The target was the catalytic subunit of molybdopterin synthase from Alphaproteobacteria, an enzyme of molybdenum cofactor biosynthesis. Its site spanned helices, strands and loops, mixing hydrophobic side chains with charged groups and exposed backbone.

Target sequence: MHINITKDDFDVNAELYKFNQNISNHGAVSIFIGKVRPEQDLKSMQIDCYPEMAQKEVRNIAEISSAKWSLDAVTVVHRYGLLKPNDNIVIVITGSGHRSDCMKANEFIMDFLKSAAPFWKKEIYSDKEIWIEQNQGDLEKLYEWNKI

Starting design, a 93-residue helical minibinder: VKEKIKKALEAALEVREKFDTNLEEAKKISEKYLKEVKELRKELLKNEGITKSVKVVFPLYQIFWLVAFGDDPKKAKRYFEKIFSRLLRILSQ

Predicted complex (target, then binder):
């Protein structure tokens, strides 16, 4: 399991390469990449966190996801600090013997990262700054996972 | 389990109230409840799945962590108030 909360940009190919070094016999890998959406007049995005707390919380959700869907490997790299439009924010890689398990696990981790993970996001425009509030729909998606 | 969650919620509200007036007591309460909420989170994941853990216990852990260990009180308060806003909406449903 590889969990990295970092200011540094990451190389998608390097993360996938490292992930594949730890897989011995699996039929499925799911990859999600979140990026800063290039909104009109968006200059940058600030992502704040306490890296110690974020690392523990993301590891905990990755462990829950791994147990629930019997994953063989999980990678989560999540950036913080000042990001530009089109920058990578996050990569989630899940591996399993079954397509459905790795895809569901990946979606569950992302639903947590969007709704309940301790990251605070501010969009910076030329004339204003806006703190992004957590979307109620994203919370409800995360909540529905308990029903499965 | 329900009683432990209720006590932790009451402690979180007390910490929120005391944060500006008695930060040292707020930190002391938060350190105590971090330990309890961490264990409660394990118990809920084992017995009831993740619903209460994600909706209530993860936010409680994060609130207590921010109060106890956030090194900039103004920054920590801004963040735990956002988490409290989420919790209060859940409780009012």
């Amino acid at each position: 399991m590889h969990i990295n909360i970092t200011k540094d940009d990451f190389d998608v190919n390097a993360e996938l390469y490292k992930f594949n070094q730890n897989i011995s016999n699996h039929g499925a890998v799911s990859i999600f990449i979140g990026k800063v959406r290039p909104e009109q007049d968006l200059k940058s995005m600030q992502i704040d966190c306490y890296p110690e707390m974020a690392q523990k919380e993301v590891r905990n959700i990755a462990e829950i996801s791994s147990a629930k869907w019997s994953l063989d490997a999980v990678t989560v790299v999540h950036r913080y600090g000042l990001l530009k439009p089109n920058d990578n924010i996050v990569i989630v890689i899940t591996g399993s013997g079954h397509r459905s398990d790795c895809m569901k696990a990946n979606e569950f981790i992302m639903d947590f990262l969007k709704s309940a993970a301790p990251f605070w996001k501010k969009e910076i425009y030329s004339d204003k700054e806006i703190w992004i509030e957590q979307n109620q729909g994203d919370l409800e998606k995360l909540y529905e996972w308990n029903k499965i | 389990v329900k009683e432990k969650i209720k006590k932790a919620l009451e402690a979180a509200l007390e910490v929120r109230e005391k944060f500006d007036t008695n930060l040292e007591e707020a930190k002391k309460i938060s350190e105590k409840y971090l330990k309890e909420v961490k264990e409660l989170r394990k118990e809920l994941l084992k017995n009831e799945g993740i619903t209460k853990s994600v909706k209530v216990v993860f936010p409680l852990y994060q609130i207590f962590w921010l109060v106890a260990f956030g090194d900039d009180p103004k920054k920590a308060k801004r963040y735990f108030e956002k988490i409290f806003s989420r919790l209060l909406r859940i409780l009012s449903q």

Every structure and binding outcome here came from prediction, and nothing was measured.

At the start, binder helix 2 supplied Arg41, which formed a salt bridge with target Glu57. Helix 3 set Phe58 against target Ile61, Ile64 and Phe112, and Gln62 between Glu57 and Ala116. Helix 4 covered target Tyr50 and Trp120. Each candidate was compared with the current lead, initially this design.

## Candidate 1: Leu88Tyr

Swapping Leu88 for tyrosine in binder helix 4 left predicted binding essentially unchanged. Neither side chain touched the target steadily, so the added ring and hydroxyl apparently had no partner. Binder Phe58 lost its contact with target Ile61 at no evident cost. The swap was not kept.

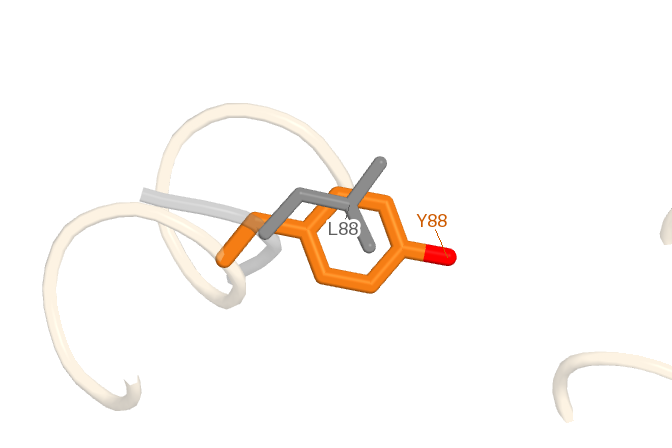
Leu88Tyr, with the old side chain gray and the new one orange; target residues, blue in close-ups, were too distant to be drawn here. Throughout, dashed lines are the polar contacts of just the one model drawn; the text counts only contacts that most of the models share.

## Candidate 2: Arg86Asn

With Arg86Asn in helix 4, the binder was predicted to bind more weakly. Arginine had hydrogen-bonded to the backbone of target Ser115 and rested against Gln134. Asparagine hydrogen-bonded to Gln134 instead, and the binder shifted. The shorter, neutral side chain probably could not reach the same backbone anchor, and the starting design remained the current lead.

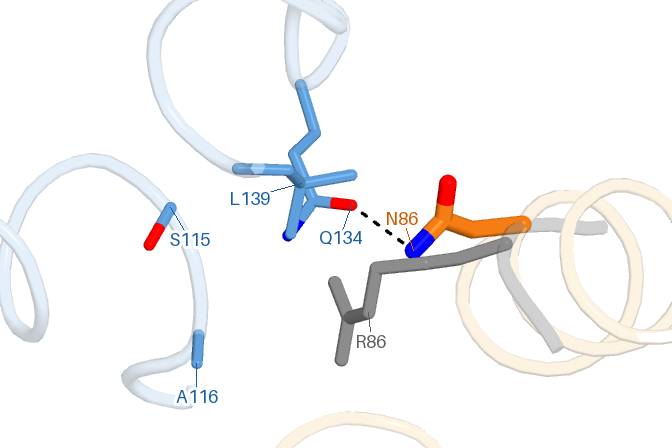
Arg86Asn beside target Ser115, Ala116, Gln134 and Leu139.

## Candidate 3: Lys55Glu, Tyr61Lys, Asp71Glu

Lys55Glu and Tyr61Lys in helix 3, together with Asp71Glu in the following loop, ranked far lower and were dropped. Binder Tyr61 had lain against target Glu57, Asp71 had grazed target Tyr50, and Lys55 had no regular partner. A lysine near Glu57 might look attractive, but the complex could not be modelled reliably, so no single swap could be blamed.

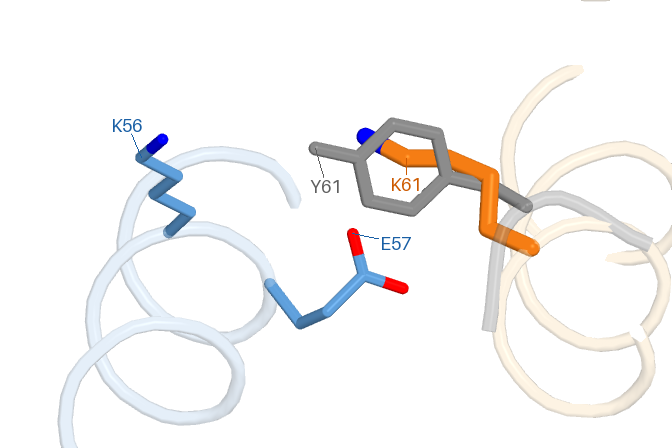
Tyr61Lys laid onto the earlier design's pose, near target Lys56 and Glu57.

## Candidate 4: Gln62Ile

Gln62Ile, in helix 3, was predicted to be severely damaging and was discarded. Glutamine had hydrogen-bonded to target Glu57 and the Ala116 backbone while nestling against Met53 and Pro118. Isoleucine retained only the Met53 and Pro118 contacts, and binder Tyr79 came away from target Tyr50. A branched, nonpolar side chain may have crowded the polar groups here while offering them no hydrogen bonds.

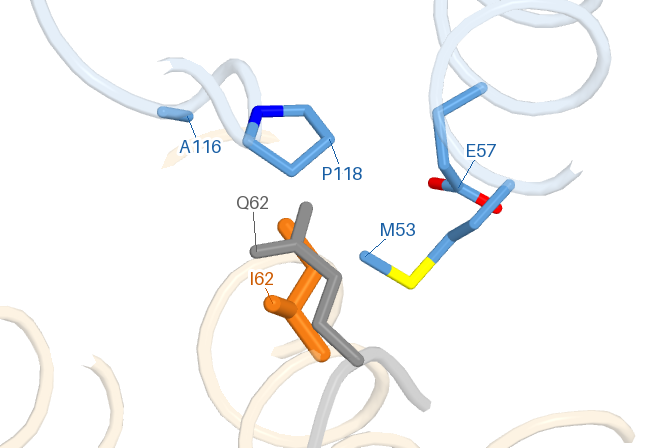
Gln62Ile among target Met53, Glu57, Ala116 and Pro118.

## Candidate 5: Asp71Tyr, Arg86Tyr, Arg89Tyr

Predicted binding was greatly reduced by Asp71Tyr in the loop plus Arg86Tyr and Arg89Tyr in helix 4. Binder Tyr71 gained a backbone hydrogen bond to target Tyr50, but Tyr86 merely brushed Ser115 and Ala116, losing arginine's hydrogen bond. Position 89 stayed unengaged. The loss at 86 echoed candidate 2 and plausibly contributed. None of the swaps was kept.

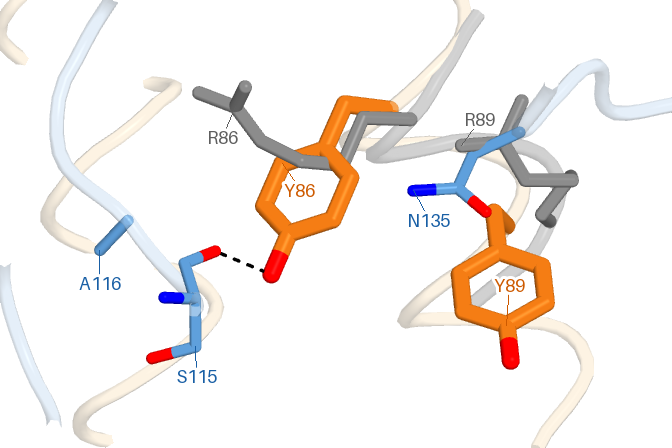
Arg86Tyr and Arg89Tyr near target Ser115, Ala116 and Asn135, with the old binder laid onto the new pose.

## Candidate 6: Gly49Ala, Gln62Gly, Gly70Ala

The loop swaps Gly49Ala and Gly70Ala, combined with Gln62Gly in helix 3, were predicted to be tolerated, leaving the current lead in place. Neither alanine added a contact, and Gly62 kept only a faint touch on target Met53. Elsewhere, binder Asn47 gained a backbone hydrogen bond to target Lys68, Glu48 met target Trp69, and Arg89 formed a salt bridge with target Glu133.

Glutamine's hydrogen bonds were thus dispensable in this setting. The new contacts may have compensated, or glycine may have left room for water where isoleucine did not.

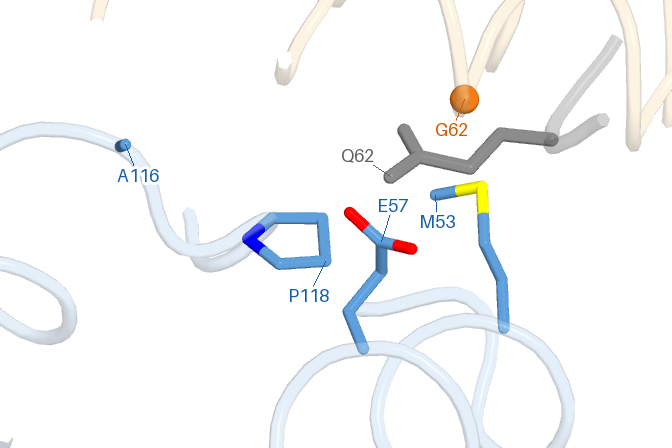
Gln62Gly with target Met53, Glu57, Ala116 and Pro118.

## Candidate 7: Tyr61Lys, Gly70Phe, Tyr79Ile

This candidate carried Tyr61Lys in helix 3, Gly70Phe in the loop and Tyr79Ile in helix 4, and it ranked far lower. Binder Tyr79 had hydrogen-bonded to target Asp48 and lain against Tyr50 and Trp120, while Gly70 had skimmed Tyr50. No dependable arrangement emerged for the variant, which was set aside. Sharing Tyr61Lys with candidate 3 made that swap a suspect, though it was never tested alone.

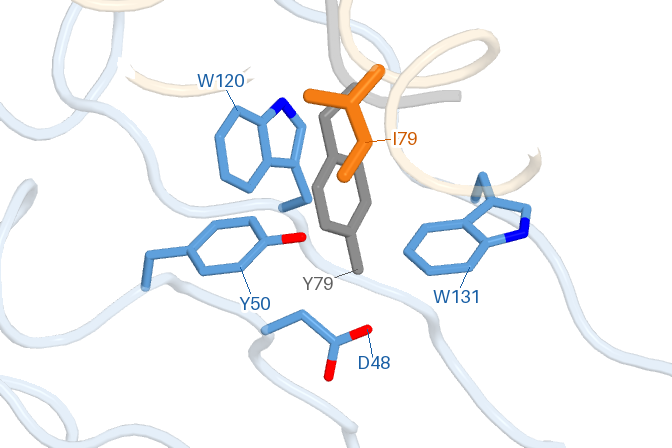
Tyr79Ile laid onto the earlier design's pose, beside target Asp48, Tyr50, Trp120 and Trp131.

## Candidate 8: Lys46Phe

With Lys46Phe in helix 2, the binder was predicted to bind much more tightly. Lysine had made no lasting contact. Phenylalanine settled against target Ala67 and Lys68, with a backbone hydrogen bond to Lys68. Its ring probably suited the nonpolar surface formed by alanine's methyl group and lysine's hydrocarbon stem.

Binder Lys42 also gained contact with target Ile64, Ile50 met target Phe112, and Tyr61 hydrogen-bonded to target Asn60, although Tyr79 lost its hydrogen bond to target Asp48. This candidate became the current lead, carrying Phe46 forward.

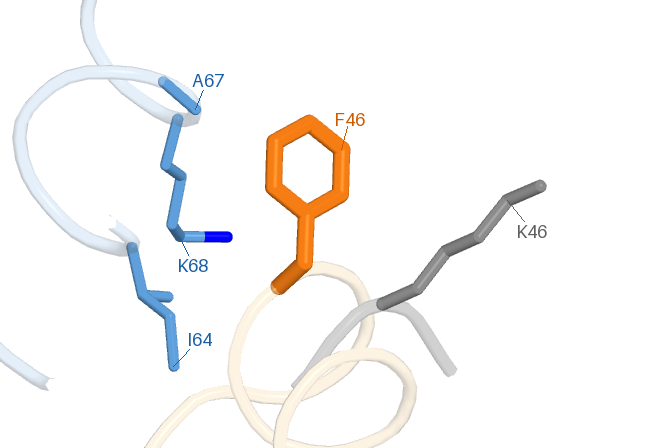
Lys46Phe beside target Ile64, Ala67 and Lys68, with the old binder laid onto the new pose.

## Candidate 9: Glu39Lys, Gly70Ile, Ser85Asn

Together, Glu39Lys in helix 2, Gly70Ile in the loop and Ser85Asn in helix 4 sharply reduced predicted binding and were dropped. None of the new residues engaged the target steadily, and of the old ones only Gly70 had grazed it. However, binder Asp71 lost its hydrogen bonding to target Tyr50, and Tyr61 its bond to target Asn60. Glycine permits backbone shapes that isoleucine resists, so a distorted loop was one possible cause.

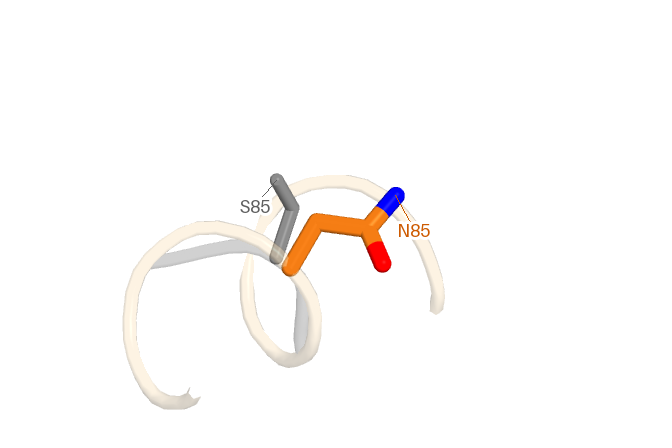
Ser85Asn, with the old binder laid onto the new pose and no target residue near enough to draw.

## Candidate 10: Tyr79Phe

Tyr79Phe in helix 4 ranked about level with the current lead and was not adopted. Phenylalanine preserved the packing against target Asp48, Cys49, Tyr50 and Trp120, giving up tyrosine's hydrogen bond to the Cys49 backbone. Because only a hydroxyl was removed, this suggested that the ring did most of the work.

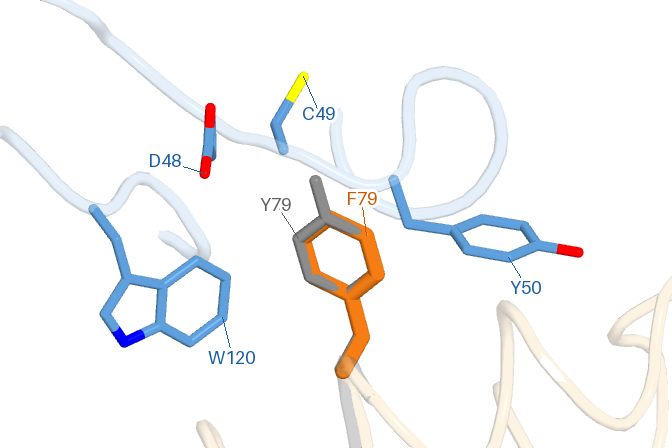
Tyr79Phe among target Asp48, Cys49, Tyr50 and Trp120, with the old binder laid onto the new pose.

## Candidate 11: Arg41His

The single helix 2 swap Arg41His was predicted to be highly damaging. Arginine had formed the salt bridge with target Glu57, and with histidine the binder could not be placed with confidence. Being shorter and mostly uncharged at neutral pH, histidine probably could not sustain that pairing. Arg41 stayed.

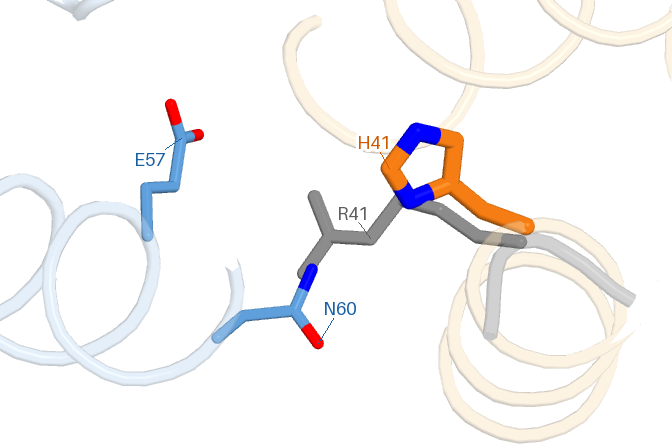
Arg41His near target Glu57 and Asn60.

## Candidate 12: Phe46Gln, Lys52Val, Asp71Val

Much weaker binding was predicted for Phe46Gln in helix 2, Lys52Val in helix 3 and Asp71Val in the loop. Binder Lys52 had lacked a steady partner, but the other swaps removed the ring lying on target Ala67 and Lys68 and the side chain hydrogen-bonded to Tyr50. Either loss could have mattered, and the modelled complex was too uncertain to show new contacts. The current lead stood.

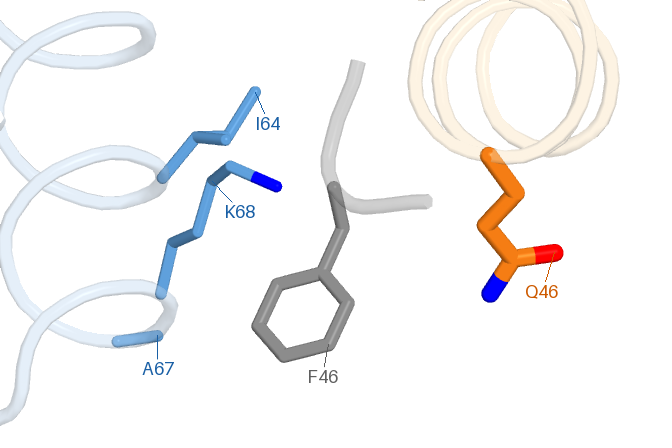
Phe46Gln laid onto the earlier design's pose, near target Ile64, Ala67 and Lys68.

## Candidate 13: Lys52Tyr, Lys82Trp, Arg86Met

Lys52Tyr in helix 3, with Lys82Trp and Arg86Met in helix 4, ranked far lower and was not retained. Binder Tyr52 reached target Trp145, and Trp82 spread from target Trp120 onto Trp131 and Ile132. In the current lead, however, Arg86 had hydrogen-bonded to the backbone of target Ala117 and Phe119, whereas methionine simply leaned on Ala116. The binder shifted, and although Tyr79 regained its bond to target Asp48, Lys42 and Phe46 parted from target Ile64 and Lys68, respectively. The added packing apparently could not repay these losses.

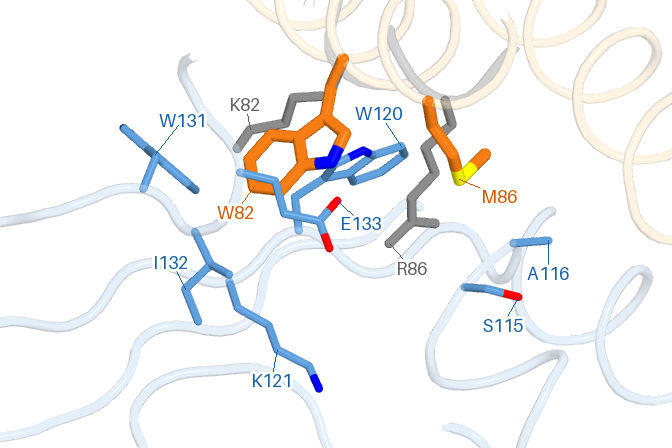
Arg86Met and Lys82Trp near target Ala116, Trp120, Trp131 and Ile132, with the old binder laid onto the new pose.

## Candidate 14: Lys82Trp

On its own, Lys82Trp left predicted binding about the same and was not carried forward. Tryptophan kept the contact with target Trp120 and added Asp48 and Trp131. Binder Arg78 gained a salt bridge to target Asp48, while Tyr61 and Asp71 lost hydrogen bonds to target Asn60 and Tyr50, respectively. Candidate 13's decline therefore probably involved its other swaps, with Arg86Met the likelier cause given candidate 2.

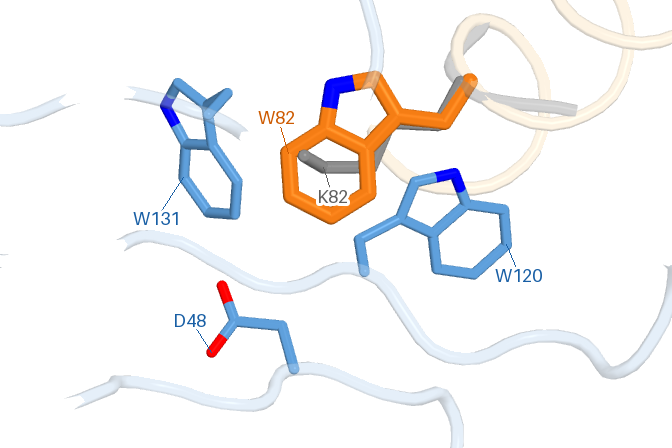
Lys82Trp beside target Asp48, Trp120 and Trp131, with the old binder laid onto the new pose.

## Candidate 15: Phe58Thr, Arg78Tyr, Leu91Ile

Phe58Thr in helix 3, with Arg78Tyr and Leu91Ile in helix 4, improved predicted binding. The smaller Thr58 still touched target Phe112 and Ala116 but released Ile61, which binder Leu45 took up along with Phe108. At previously unengaged positions, Tyr78 hydrogen-bonded to target Asp48, and Ile91 met target Leu142 and Trp145. Binder Phe84 also reached Leu142.

Less bulk at 58 and broader hydrophobic coverage may both have helped, but no swap was isolated. All three entered the current lead.

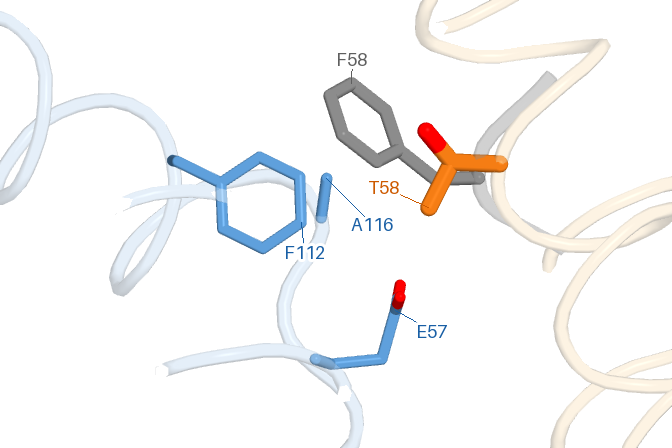
Phe58Thr near target Glu57, Phe112 and Ala116, with the old binder laid onto the new pose.

## Candidate 16: Phe46Pro, Gln62Met, Lys82Arg

Combining Phe46Pro, Gln62Met and Lys82Arg, in helices 2, 3 and 4, was predicted to be very damaging. Proline, which often disrupts helices, lost Phe46's hold on target Ala67 and Lys68. Met62 preserved glutamine's packing without its hydrogen bonds, and Arg82 traded target Trp120 for a salt bridge with Glu133.

As the binder moved, its Arg41 and Ile50 gained contacts, but its helix 1 lost packing against target Trp145 and Asn146. The individual effects could not be separated, and the swaps were discarded.

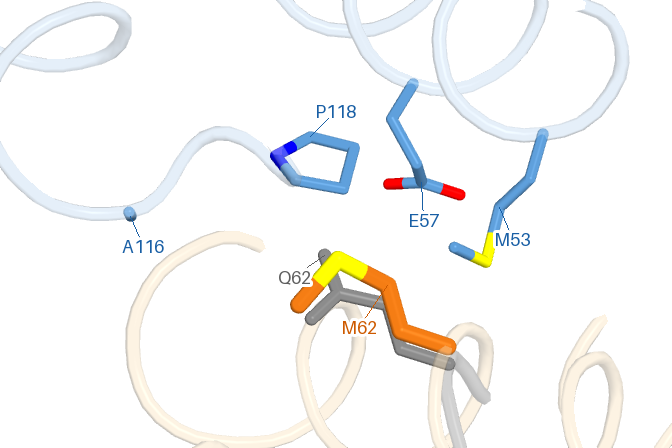
Gln62Met among target Met53, Glu57, Ala116 and Pro118, with the old binder laid onto the new pose.

## The resulting design

Candidate 15 was the best overall. It carried Lys46Phe, Phe58Thr, Arg78Tyr and Leu91Ile, ranked far higher than the start, and had a confidently predicted interface.

Final sequence: VKEKIKKALEAALEVREKFDTNLEEAKKISEKYLKEVKELRKELLFNEGITKSVKVVTPLYQIFWLVAFGDDPKKAKYYFEKIFSRLLRIISQ

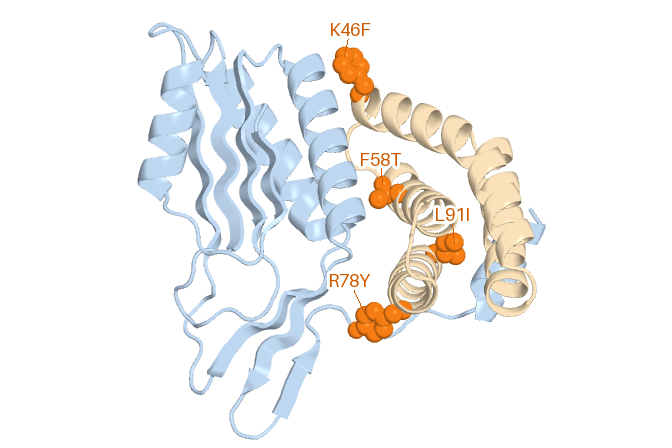
The final complex, with the target pale blue, the binder pale orange and the side chains that differ from the start as orange spheres.

## What this target wanted

The predictions most clearly favored three binder residues: a hydrophobic ring at 46 against target Ala67 and Lys68, a long positive arginine at 41 facing Glu57, and an arginine at 86 donating hydrogen bonds to the target backbone. At binder position 79, either tyrosine or phenylalanine suited target Tyr50 and Trp120. Position 62 suited glutamine and accepted glycine alongside other swaps. Thr58, Tyr78 and Ile91 were favored as a set, in a design whose helices 1 and 4 covered target Leu142 and Trp145 with nonpolar side chains.

The predictions argued against isoleucine at 62 and against replacing Arg41 or Arg86 with neutral residues. More tentatively, since the evidence came from combinations, they disfavored lysine at 61, bulky residues at 70, and glutamine or proline at 46. Extra contacts alone did not ensure better predicted binding, particularly when the existing anchors were lost.